User: A glutamine sits between two arginines on a helix of my target, a bacterial helix-turn-helix domain protein. What does an antibody Fv need to bind there?

Target: MTAADDHLNALFKALGDSTRRRIIDELSRRSRQSLFEIHTRVLQEYGVDLTRQAFSRHLSALEAAGVLVVEWQGTTKLHSLNTKPLVELRSGWLSKFGENE

Starting Fv: VH: EVQLVQSGAEVKKPGASVKVSCKASGYAFTYLDSHWVRQAPGQGLEWIGGIYPYDGETKYRQKFQGRVTMTADTSTSTVYMELSSLRSEDTAVYYCARDDFGDSDDDIIAGMAVWGQGTLVTVSS VL: DVQVTQSPSSLSASVGDRVTITCRSSQSLVDSDGYNYLSWYLHKPGKAPQLLIYEASKRASGVPDRFSGSGSGTDFTLTISSLQPEDFATYYCMQMLYPVLTFGQGTKVEIK

This is the structural model for those sequences.
Amino acid sequence: MTAADDHLNALFKALGDSTRRRIIDELSRRSRQSLFEIHTRVLQEYGVDLTRQAFSRHLSALEAAGVLVVEWQGTTKLHSLNTKPLVELRSGWLSKFGENE
Amino acid sequence: EVQLVQSGAEVKKPGASVKVSCKASGYAFTYLDSHWVRQAPGQGLEWIGGIYPYDGETKYRQKFQGRVTMTADTSTSTVYMELSSLRSEDTAVYYCARDDFGDSDDDIIAGMAVWGQGTLVTVSS
Amino acid sequence: DVQVTQSPSSLSASVGDRVTITCRSSQSLVDSDGYNYLSWYLHKPGKAPQLLIYEASKRASGVPDRFSGSGSGTDFTLTISSLQPEDFATYYCMQMLYPVLTFGQGTKVEIK
Repeated sequence: MTAADDHLNALFKALGDSTRRRIIDELSRRSRQSLFEIHTRVLQEYGVDLTRQAFSRHLSALEAAGVLVVEWQGTTKLHSLNTKPLVELRSGWLSKFGENE
Repeated sequence: EVQLVQSGAEVKKPGASVKVSCKASGYAFTYLDSHWVRQAPGQGLEWIGGIYPYDGETKYRQKFQGRVTMTADTSTSTVYMELSSLRSEDTAVYYCARDDFGDSDDDIIAGMAVWGQGTLVTVSS
Repeated sequence: DVQVTQSPSSLSASVGDRVTITCRSSQSLVDSDGYNYLSWYLHKPGKAPQLLIYEASKRASGVPDRFSGSGSGTDFTLTISSLQPEDFATYYCMQMLYPVLTFGQGTKVEIK
């Protein structure tokens, strides 16, 4: 198994959860969010009502998969979407499944 | 090394209110949920509610909604639970408890890892 | 709210016995990665409760290895492989997936 296969597997595993996809949708709309902001907005928008402990594990999984950019503003951890792995998936392995040139 | 120290025992009349404090020592107070759990004589453990000190978000068990208020003071690392309109059935030992980080600071242990010593609240006419 | 039901309500056993306690949740407690948000606690009169097992099967720090947890989804088990005199206590499971946290009703373990 190659390093490229390991990265692709990790990305697909991270995307294979509906809560994590809703987190991605929310971060595509607004960058630089705290866990509280994401948790609240995902609950409001999609009805995902989880404990902070369960929700935080999803953020950690996305970060480990390279799908988040994290920065600290004071003591607050801010999360933004890193689209690079998603763009690379679209333009890479997935690109060969289209009809057009 | 993390410790939770609660305020002392209270004796109250029916209809009064009680406010129990829980002071954390150690680190990470702001970013871990605090919970309140009670045990009445002859009964099991009962979760009352919890608070996230960072922003003050609370969740309460429905039977306590309207009678319980939880607050946090991050400057003193202290959480409070106030229960109003006390009844004799509210006689119990009240515990505060807190989450903890696991082996990695990436994850929070899904369990109440650290407990206060308990505060006896007696409601008698 | 998620209902969490323990069985049995009490039991008597001798030192050295294998003891099992079950916990059943009205809703699944497992996430898509296989993590289960169920924990087990020990509570003795006059003392604060003590976390024994978190995430269904992980022992908390300092908990003897005779305590083990198993199960996934809706059905969970706490096992004490060889009961010791200090294990006389009431045991509780608790779910922590959904925000209104719920304890089981407790299982009192009596020695002899």

Advisor: All structures and binding effects here are computed predictions, not measurements. HC and LC mark the binder's heavy and light chains, each numbered sequentially; residues without a chain label are the target's.

User: The first step is HC Tyr31→Ala, HC Asp106→Leu, LC Ser32→His and LC Leu101→Trp. The first three originals hydrogen-bond to Thr75, Ser60 and Asp17, respectively; the leucine grazes Thr51. What does this do to the complex's strength?

Advisor: It is predicted to weaken it greatly. No reliable binding arrangement emerges, so lost hydrogen bonds are only a possible cause.

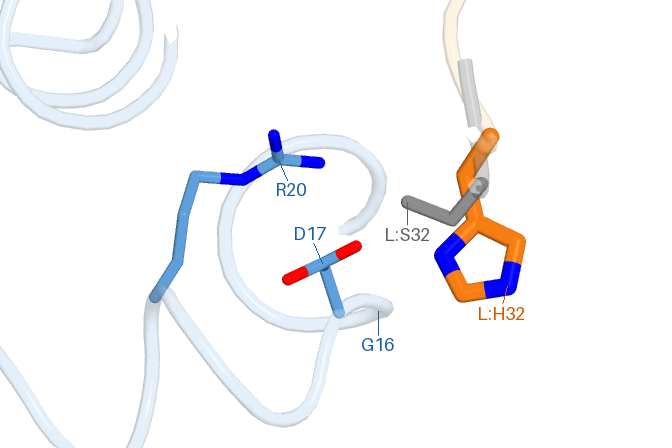
LC Ser32→His near Asp17 and Arg20, with the old side chain gray, the new orange and target residues blue. Throughout, dashed lines are the polar contacts of just the one model drawn; only those that persist from model to model count as bonds in the text.

User: LC Asp31→Leu, LC Met96→Leu, LC Leu97→Gly and LC Tyr98→His: good or bad for binding? The aspartate has no steady partner, the methionine and leucine hydrogen-bond to Thr51 through their backbones, and the tyrosine brushes that target loop.

Advisor: Bad; predicted binding drops. The Fv sits differently, with LC Leu31 against Leu50 and those Thr51 bonds gone. Glycine may make CDR-L3 too flexible to hold them.

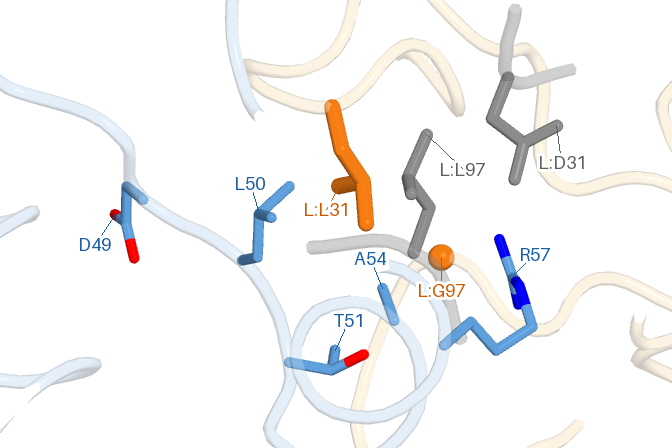
LC Leu97→Gly and LC Asp31→Leu near Leu50 and Thr51.

User: Report the expected outcome of HC Tyr31→Ala, HC Asp33→Glu, HC Asp107→Asn and LC Asp33→Arg. The tyrosine contacts Thr75; the aspartates form salt bridges with Arg52, Arg57 and Arg20.

Advisor: Likely severely impaired, with no dependable placement. Removing negative charges and pointing arginine toward arginine probably undermines the charge pairing.

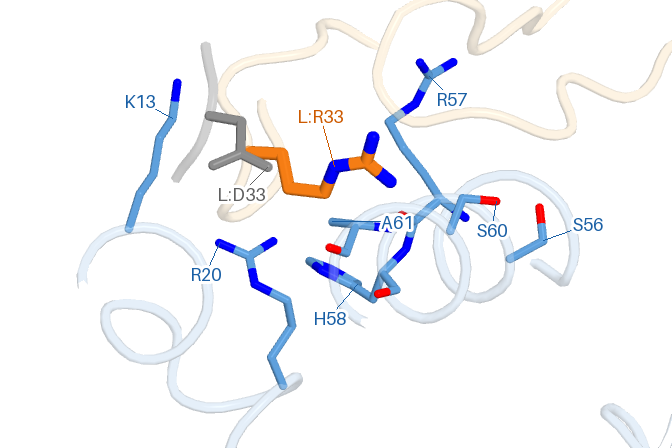
LC Asp33→Arg overlaid on the earlier pose, near Lys13 and Arg20.

User: Are HC Asp33→Tyr, HC Tyr52→Lys, HC Asp55→Tyr and LC Tyr35→His deleterious? The first two originals engage Arg52, the others Phe36 and Arg57.

Advisor: Yes, strongly so in the prediction, which settles on no clear complex. Arg52 would lose an acidic partner and gain a positive neighbour, a plausible cause.

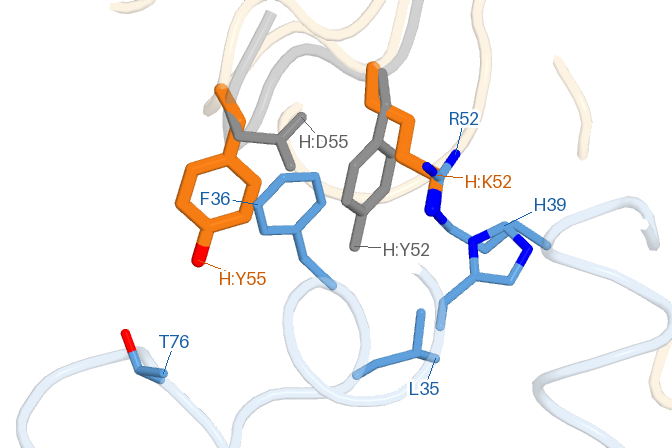
HC Asp55→Tyr and HC Tyr52→Lys overlaid on the earlier pose, near Phe36 and Arg52.

User: How would binding shift with HC Tyr31→Asp, HC Ser104→Asp, HC Ile108→Asp and LC Pro99→Thr? The tyrosine contacts Thr75, the serine nothing steadily, the isoleucine Gln53, and the proline Asp49 and Leu50.

Advisor: It is expected to strengthen greatly, making this the current lead. LC Thr99 hydrogen-bonds to Asp49 and the Leu50 backbone, probably because threonine offers the backbone NH and hydroxyl that proline lacks. HC Asp108 makes a backbone hydrogen bond with Arg57. The other new aspartates lack steady contacts, though their charge may suit this arginine-rich site. No single edit can take the credit.

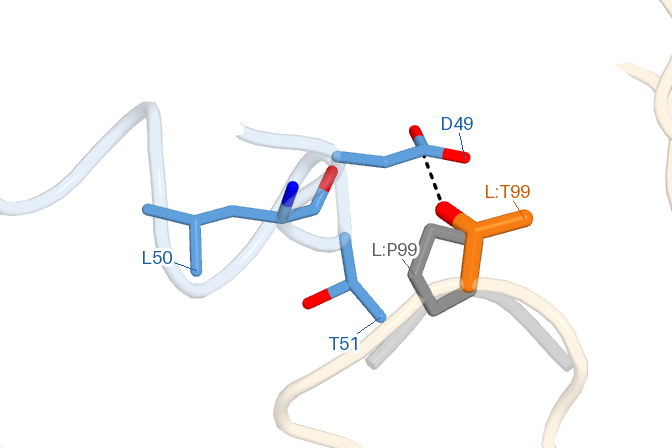
LC Pro99→Thr beside Asp49, Leu50 and Thr51.

User: Do HC Asp33→Leu, HC Glu57→Asp, LC Tyr35→Ala and LC Glu55→Arg make a better binder than the current lead? Both HC acids pair with Arg52; the tyrosine rests against Arg57, which the LC glutamate grazes.

Advisor: No, a far poorer predicted binder, without a trustworthy pose. Both target arginines probably lose favorable surroundings.

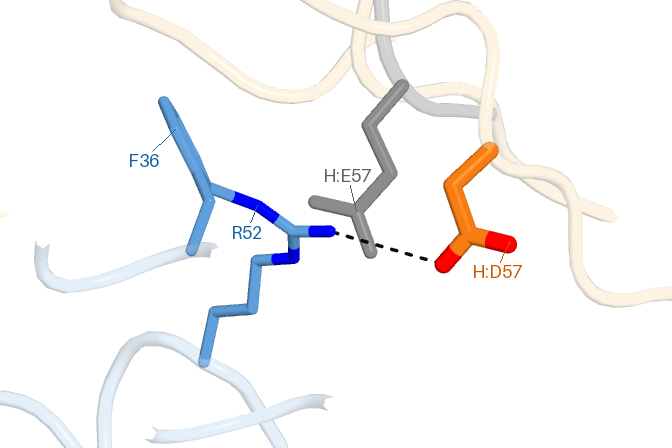
HC Glu57→Asp near Phe36 and Arg52.

User: What do HC Asp33→Trp, LC Tyr35→Asp, LC Met96→Asp and LC Tyr98→Asn do to the complex? In order, the originals lie against Arg52, Arg57, Gln53 and Leu50.

Advisor: They sharply weaken modelled binding and leave the geometry uncertain. Tryptophan cannot replace the salt bridge, and the small polar residues probably sacrifice packing.

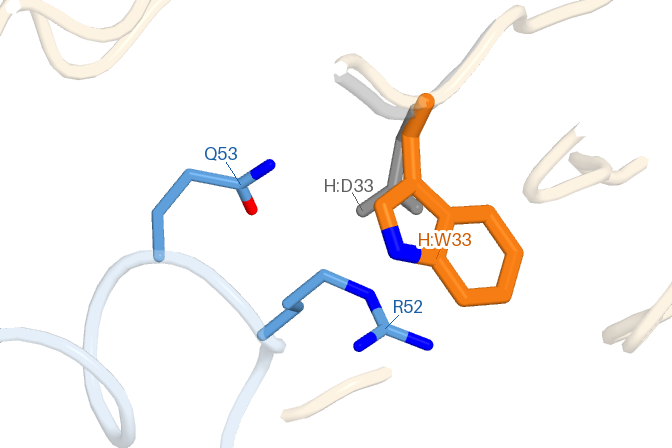
HC Asp33→Trp overlaid on the earlier pose, near Arg52 and Gln53.

User: LC Tyr37→Phe, LC Lys58→Asn, LC Met96→Asn and LC Tyr98→Lys: good idea or bad? The first tyrosine touches Ala54 and Arg57, the lysine nothing steadily, the methionine Thr51 and Gln53, and the second tyrosine Leu50.

Advisor: Good; predicted affinity rises, and all four join the current lead. The pose shifts: LC Phe37 adds packing against Gln53, LC Asn96 hydrogen-bonds to it while keeping Thr51, and LC Lys98 meets Asp49. LC Asn58 remains unengaged. Pairing asparagine's amide with glutamine's may help, although this step does not isolate it.

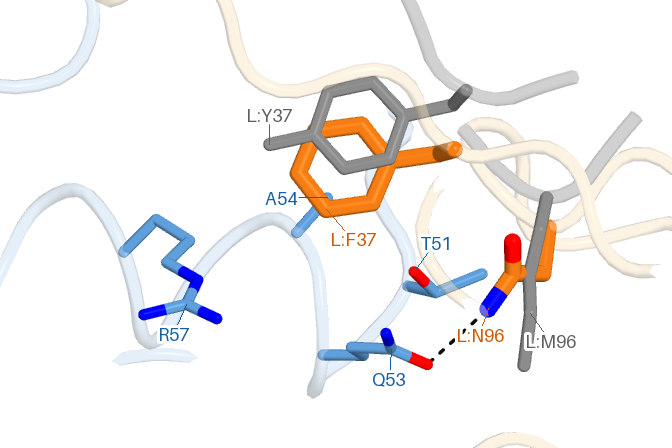
LC Tyr37→Phe and LC Met96→Asn around Thr51, Gln53 and Arg57.

User: Report the expected outcome of HC Ser34→Met, HC Tyr52→Leu, HC Asp106→Thr and HC Ala110→Ile. The serine has no steady partner, the tyrosine touches Phe36 and Arg52, the aspartate touches Trp72, and the alanine brushes Gln53.

Advisor: Likely comparable to the current lead, which stays. HC Leu52 keeps both contacts, suggesting a ring is dispensable there. HC Ile110 takes over Gln53 packing from HC Ile109, while HC Met34 and HC Thr106 hold nothing steadily.

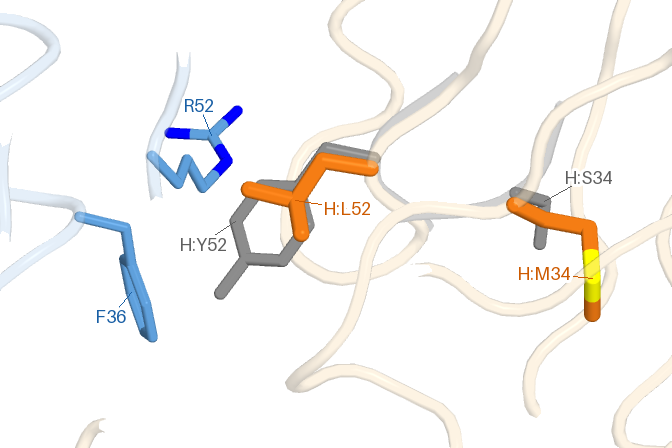
HC Tyr52→Leu and HC Ser34→Met with Phe36 and Arg52.

User: Are HC Asp105→Pro, LC Tyr35→Ile, LC Leu97→Phe and LC Lys98→Asn deleterious? The aspartate grazes Lys77; the others lie against Arg57, Leu50 and Asp49.

Advisor: Yes, the predicted loss is large. LC Phe97 adds Ala54 contact and LC Asn98 bonds to the Asp49 backbone, but LC Ile35 hardly reaches Arg57. Losing the flat ring against arginine may be costly, and the unengaged proline could distort CDR-H3.

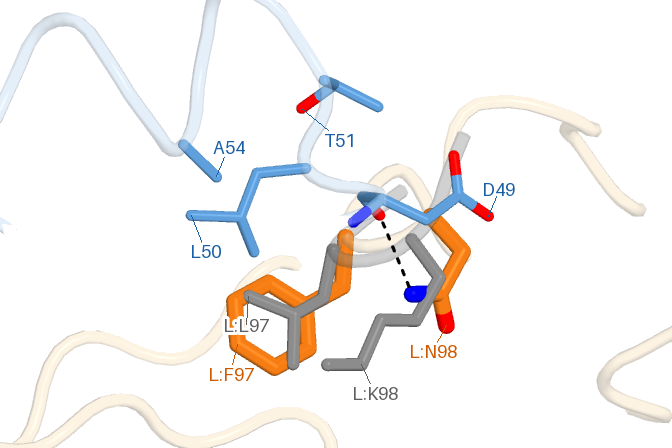
LC Leu97→Phe and LC Lys98→Asn near Asp49, Leu50 and Ala54.

User: How would binding shift with HC Glu57→Trp, HC Asp106→Gly, LC Asp33→Ala and LC Thr99→His? The glutamate now skims Thr40 and Arg52; the others engage Trp72, Arg20 and Asp49.

Advisor: It is expected to weaken greatly. HC Trp57 reaches Leu43, but HC Gly106 loses contact and the Arg20 salt bridge disappears. LC His99 touches Thr51 and holds Asp49 only through backbone. The new packing apparently cannot offset the lost polar pairings.

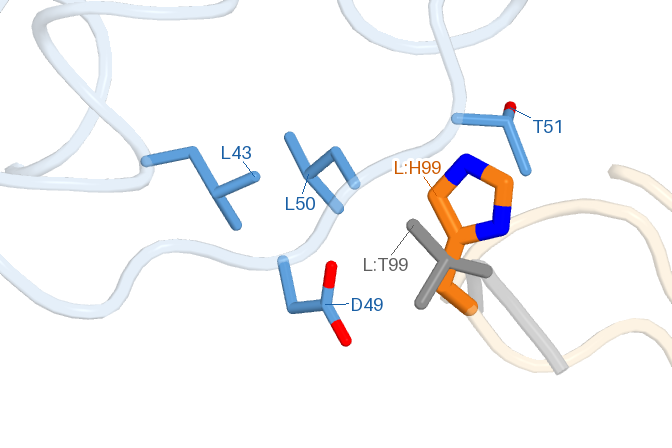
LC Thr99→His beside Asp49, Leu50 and Thr51.

User: Is the version with HC Gly111→Leu, LC Ser32→Glu, LC Phe37→Ile and LC Asn96→Ser better? The glycine grazes Gln53, the serine bonds to Asp17, the ring spans Gln53, Ala54 and Arg57, and the asparagine bonds to Thr51 and Gln53.

Advisor: No, it is computed to bind far worse. LC Ser96 keeps both bonds and HC Leu111 meets Gln53, but LC Ile37 loses Arg57 and LC Glu32 loses Asp17. Repulsion may contribute, both at Asp17 and where HC Asp107 now approaches Glu63.

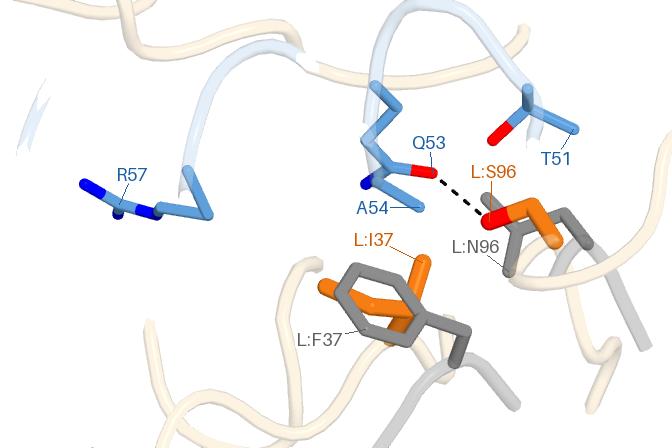
LC Phe37→Ile and LC Asn96→Ser around Gln53, Ala54 and Arg57.

User: What do HC Tyr52→Asp, HC Asp104→Ile, LC Asn96→Thr and LC Thr99→Arg do to binding? The tyrosine touches Phe36 and Arg52, the aspartate nothing steadily, the asparagine Thr51 and Gln53, and the threonine Asp49 and Leu50.

Advisor: Predicted binding falls steeply, and no convincing arrangement remains. Aspartate probably suits Phe36 poorly, and arginine may crowd the Asp49 loop.

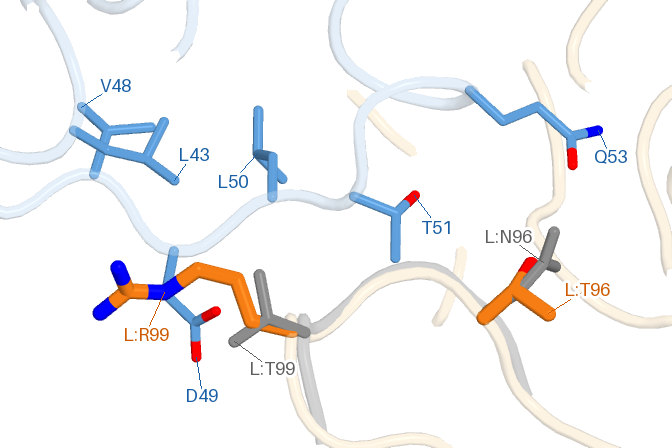
LC Thr99→Arg and LC Asn96→Thr overlaid on the earlier pose, near Asp49, Thr51 and Gln53.

User: HC Asp31→Ser, HC Asp33→Glu, LC Asp33→Glu and LC Glu55→Thr: good or bad? The first original brushes Phe36; the others form salt bridges with Arg52, Arg20 and Arg57.

Advisor: Bad; modelled binding drops sharply. HC Ser31 rests against Phe36, but all three bridges vanish, with LC Glu33 turning to Lys13. Glutamate keeps aspartate's charge while adding a carbon, so reach probably matters too.

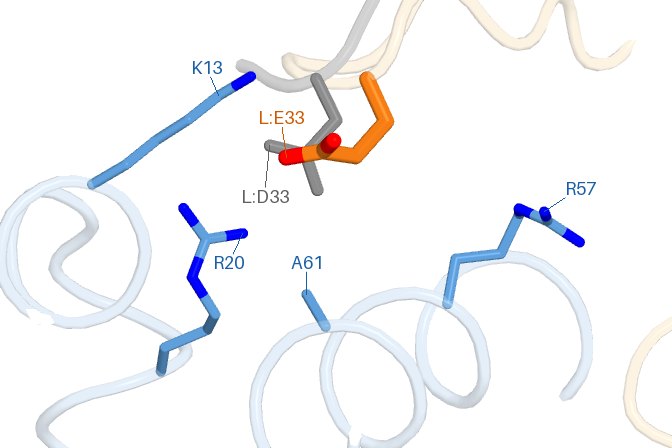
LC Asp33→Glu near Lys13 and Arg20.

User: Report the expected outcome of HC Asp31→Tyr, HC Asp104→Ser, LC Phe37→Tyr and LC Asn96→Val. The aspartates make little contact; the ring spans Gln53, Ala54 and Arg57, and the asparagine bonds to Thr51 and Gln53.

Advisor: Likely much impaired. HC Tyr31 meets Phe36 and HC Ser104 skims Trp72, but LC Tyr37 misses Arg57 and LC Val96 loses the Gln53 bond. Those losses, or the reduced negative charge, could be responsible.

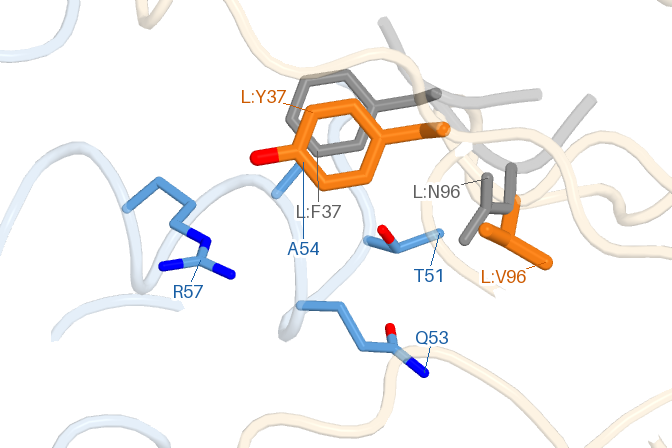
LC Phe37→Tyr and LC Asn96→Val around Thr51, Gln53 and Arg57.

User: Which design is best overall?

Advisor: The current lead, combining the fifth and eighth steps, has a confidently modelled interface and far better predicted binding than the start: VH: EVQLVQSGAEVKKPGASVKVSCKASGYAFTDLDSHWVRQAPGQGLEWIGGIYPYDGETKYRQKFQGRVTMTADTSTSTVYMELSSLRSEDTAVYYCARDDFGDDDDDDIAGMAVWGQGTLVTVSS VL: DVQVTQSPSSLSASVGDRVTITCRSSQSLVDSDGYNFLSWYLHKPGKAPQLLIYEASNRASGVPDRFSGSGSGTDFTLTISSLQPEDFATYYCMQNLKTVLTFGQGTKVEIK

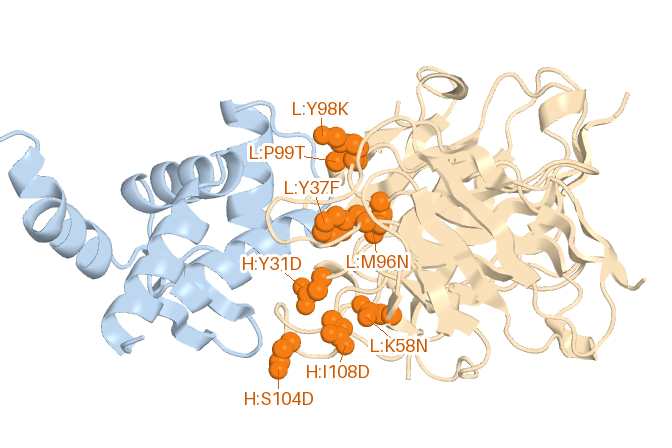
The final complex, target pale blue and binder pale orange, with side chains changed from the start as orange spheres.

User: So what does this target want?

Advisor: Edits come in groups, so individual preferences are inferences. The predictions favor acids of matching length at the arginines: HC Asp33 for Arg52, LC Asp33 for Arg20 and LC Glu55 for Arg57. They also favor aromatic LC Tyr35 and LC Phe37 against Arg57, and tyrosine or leucine at HC position 52 against Phe36 and Arg52.

Compact polar residues suit the hydrogen-bonding positions: LC Ser32 for Asp17, LC Asn96 for Gln53 and LC Thr99 for Asp49. Alongside them, LC Leu97 covers Leu50 and pairs its backbone with Thr51.

The predictions argue against removing those acids, lengthening the two aspartates, losing the rings beside Arg57, charging HC position 52, or placing bulky residues at LC position 99.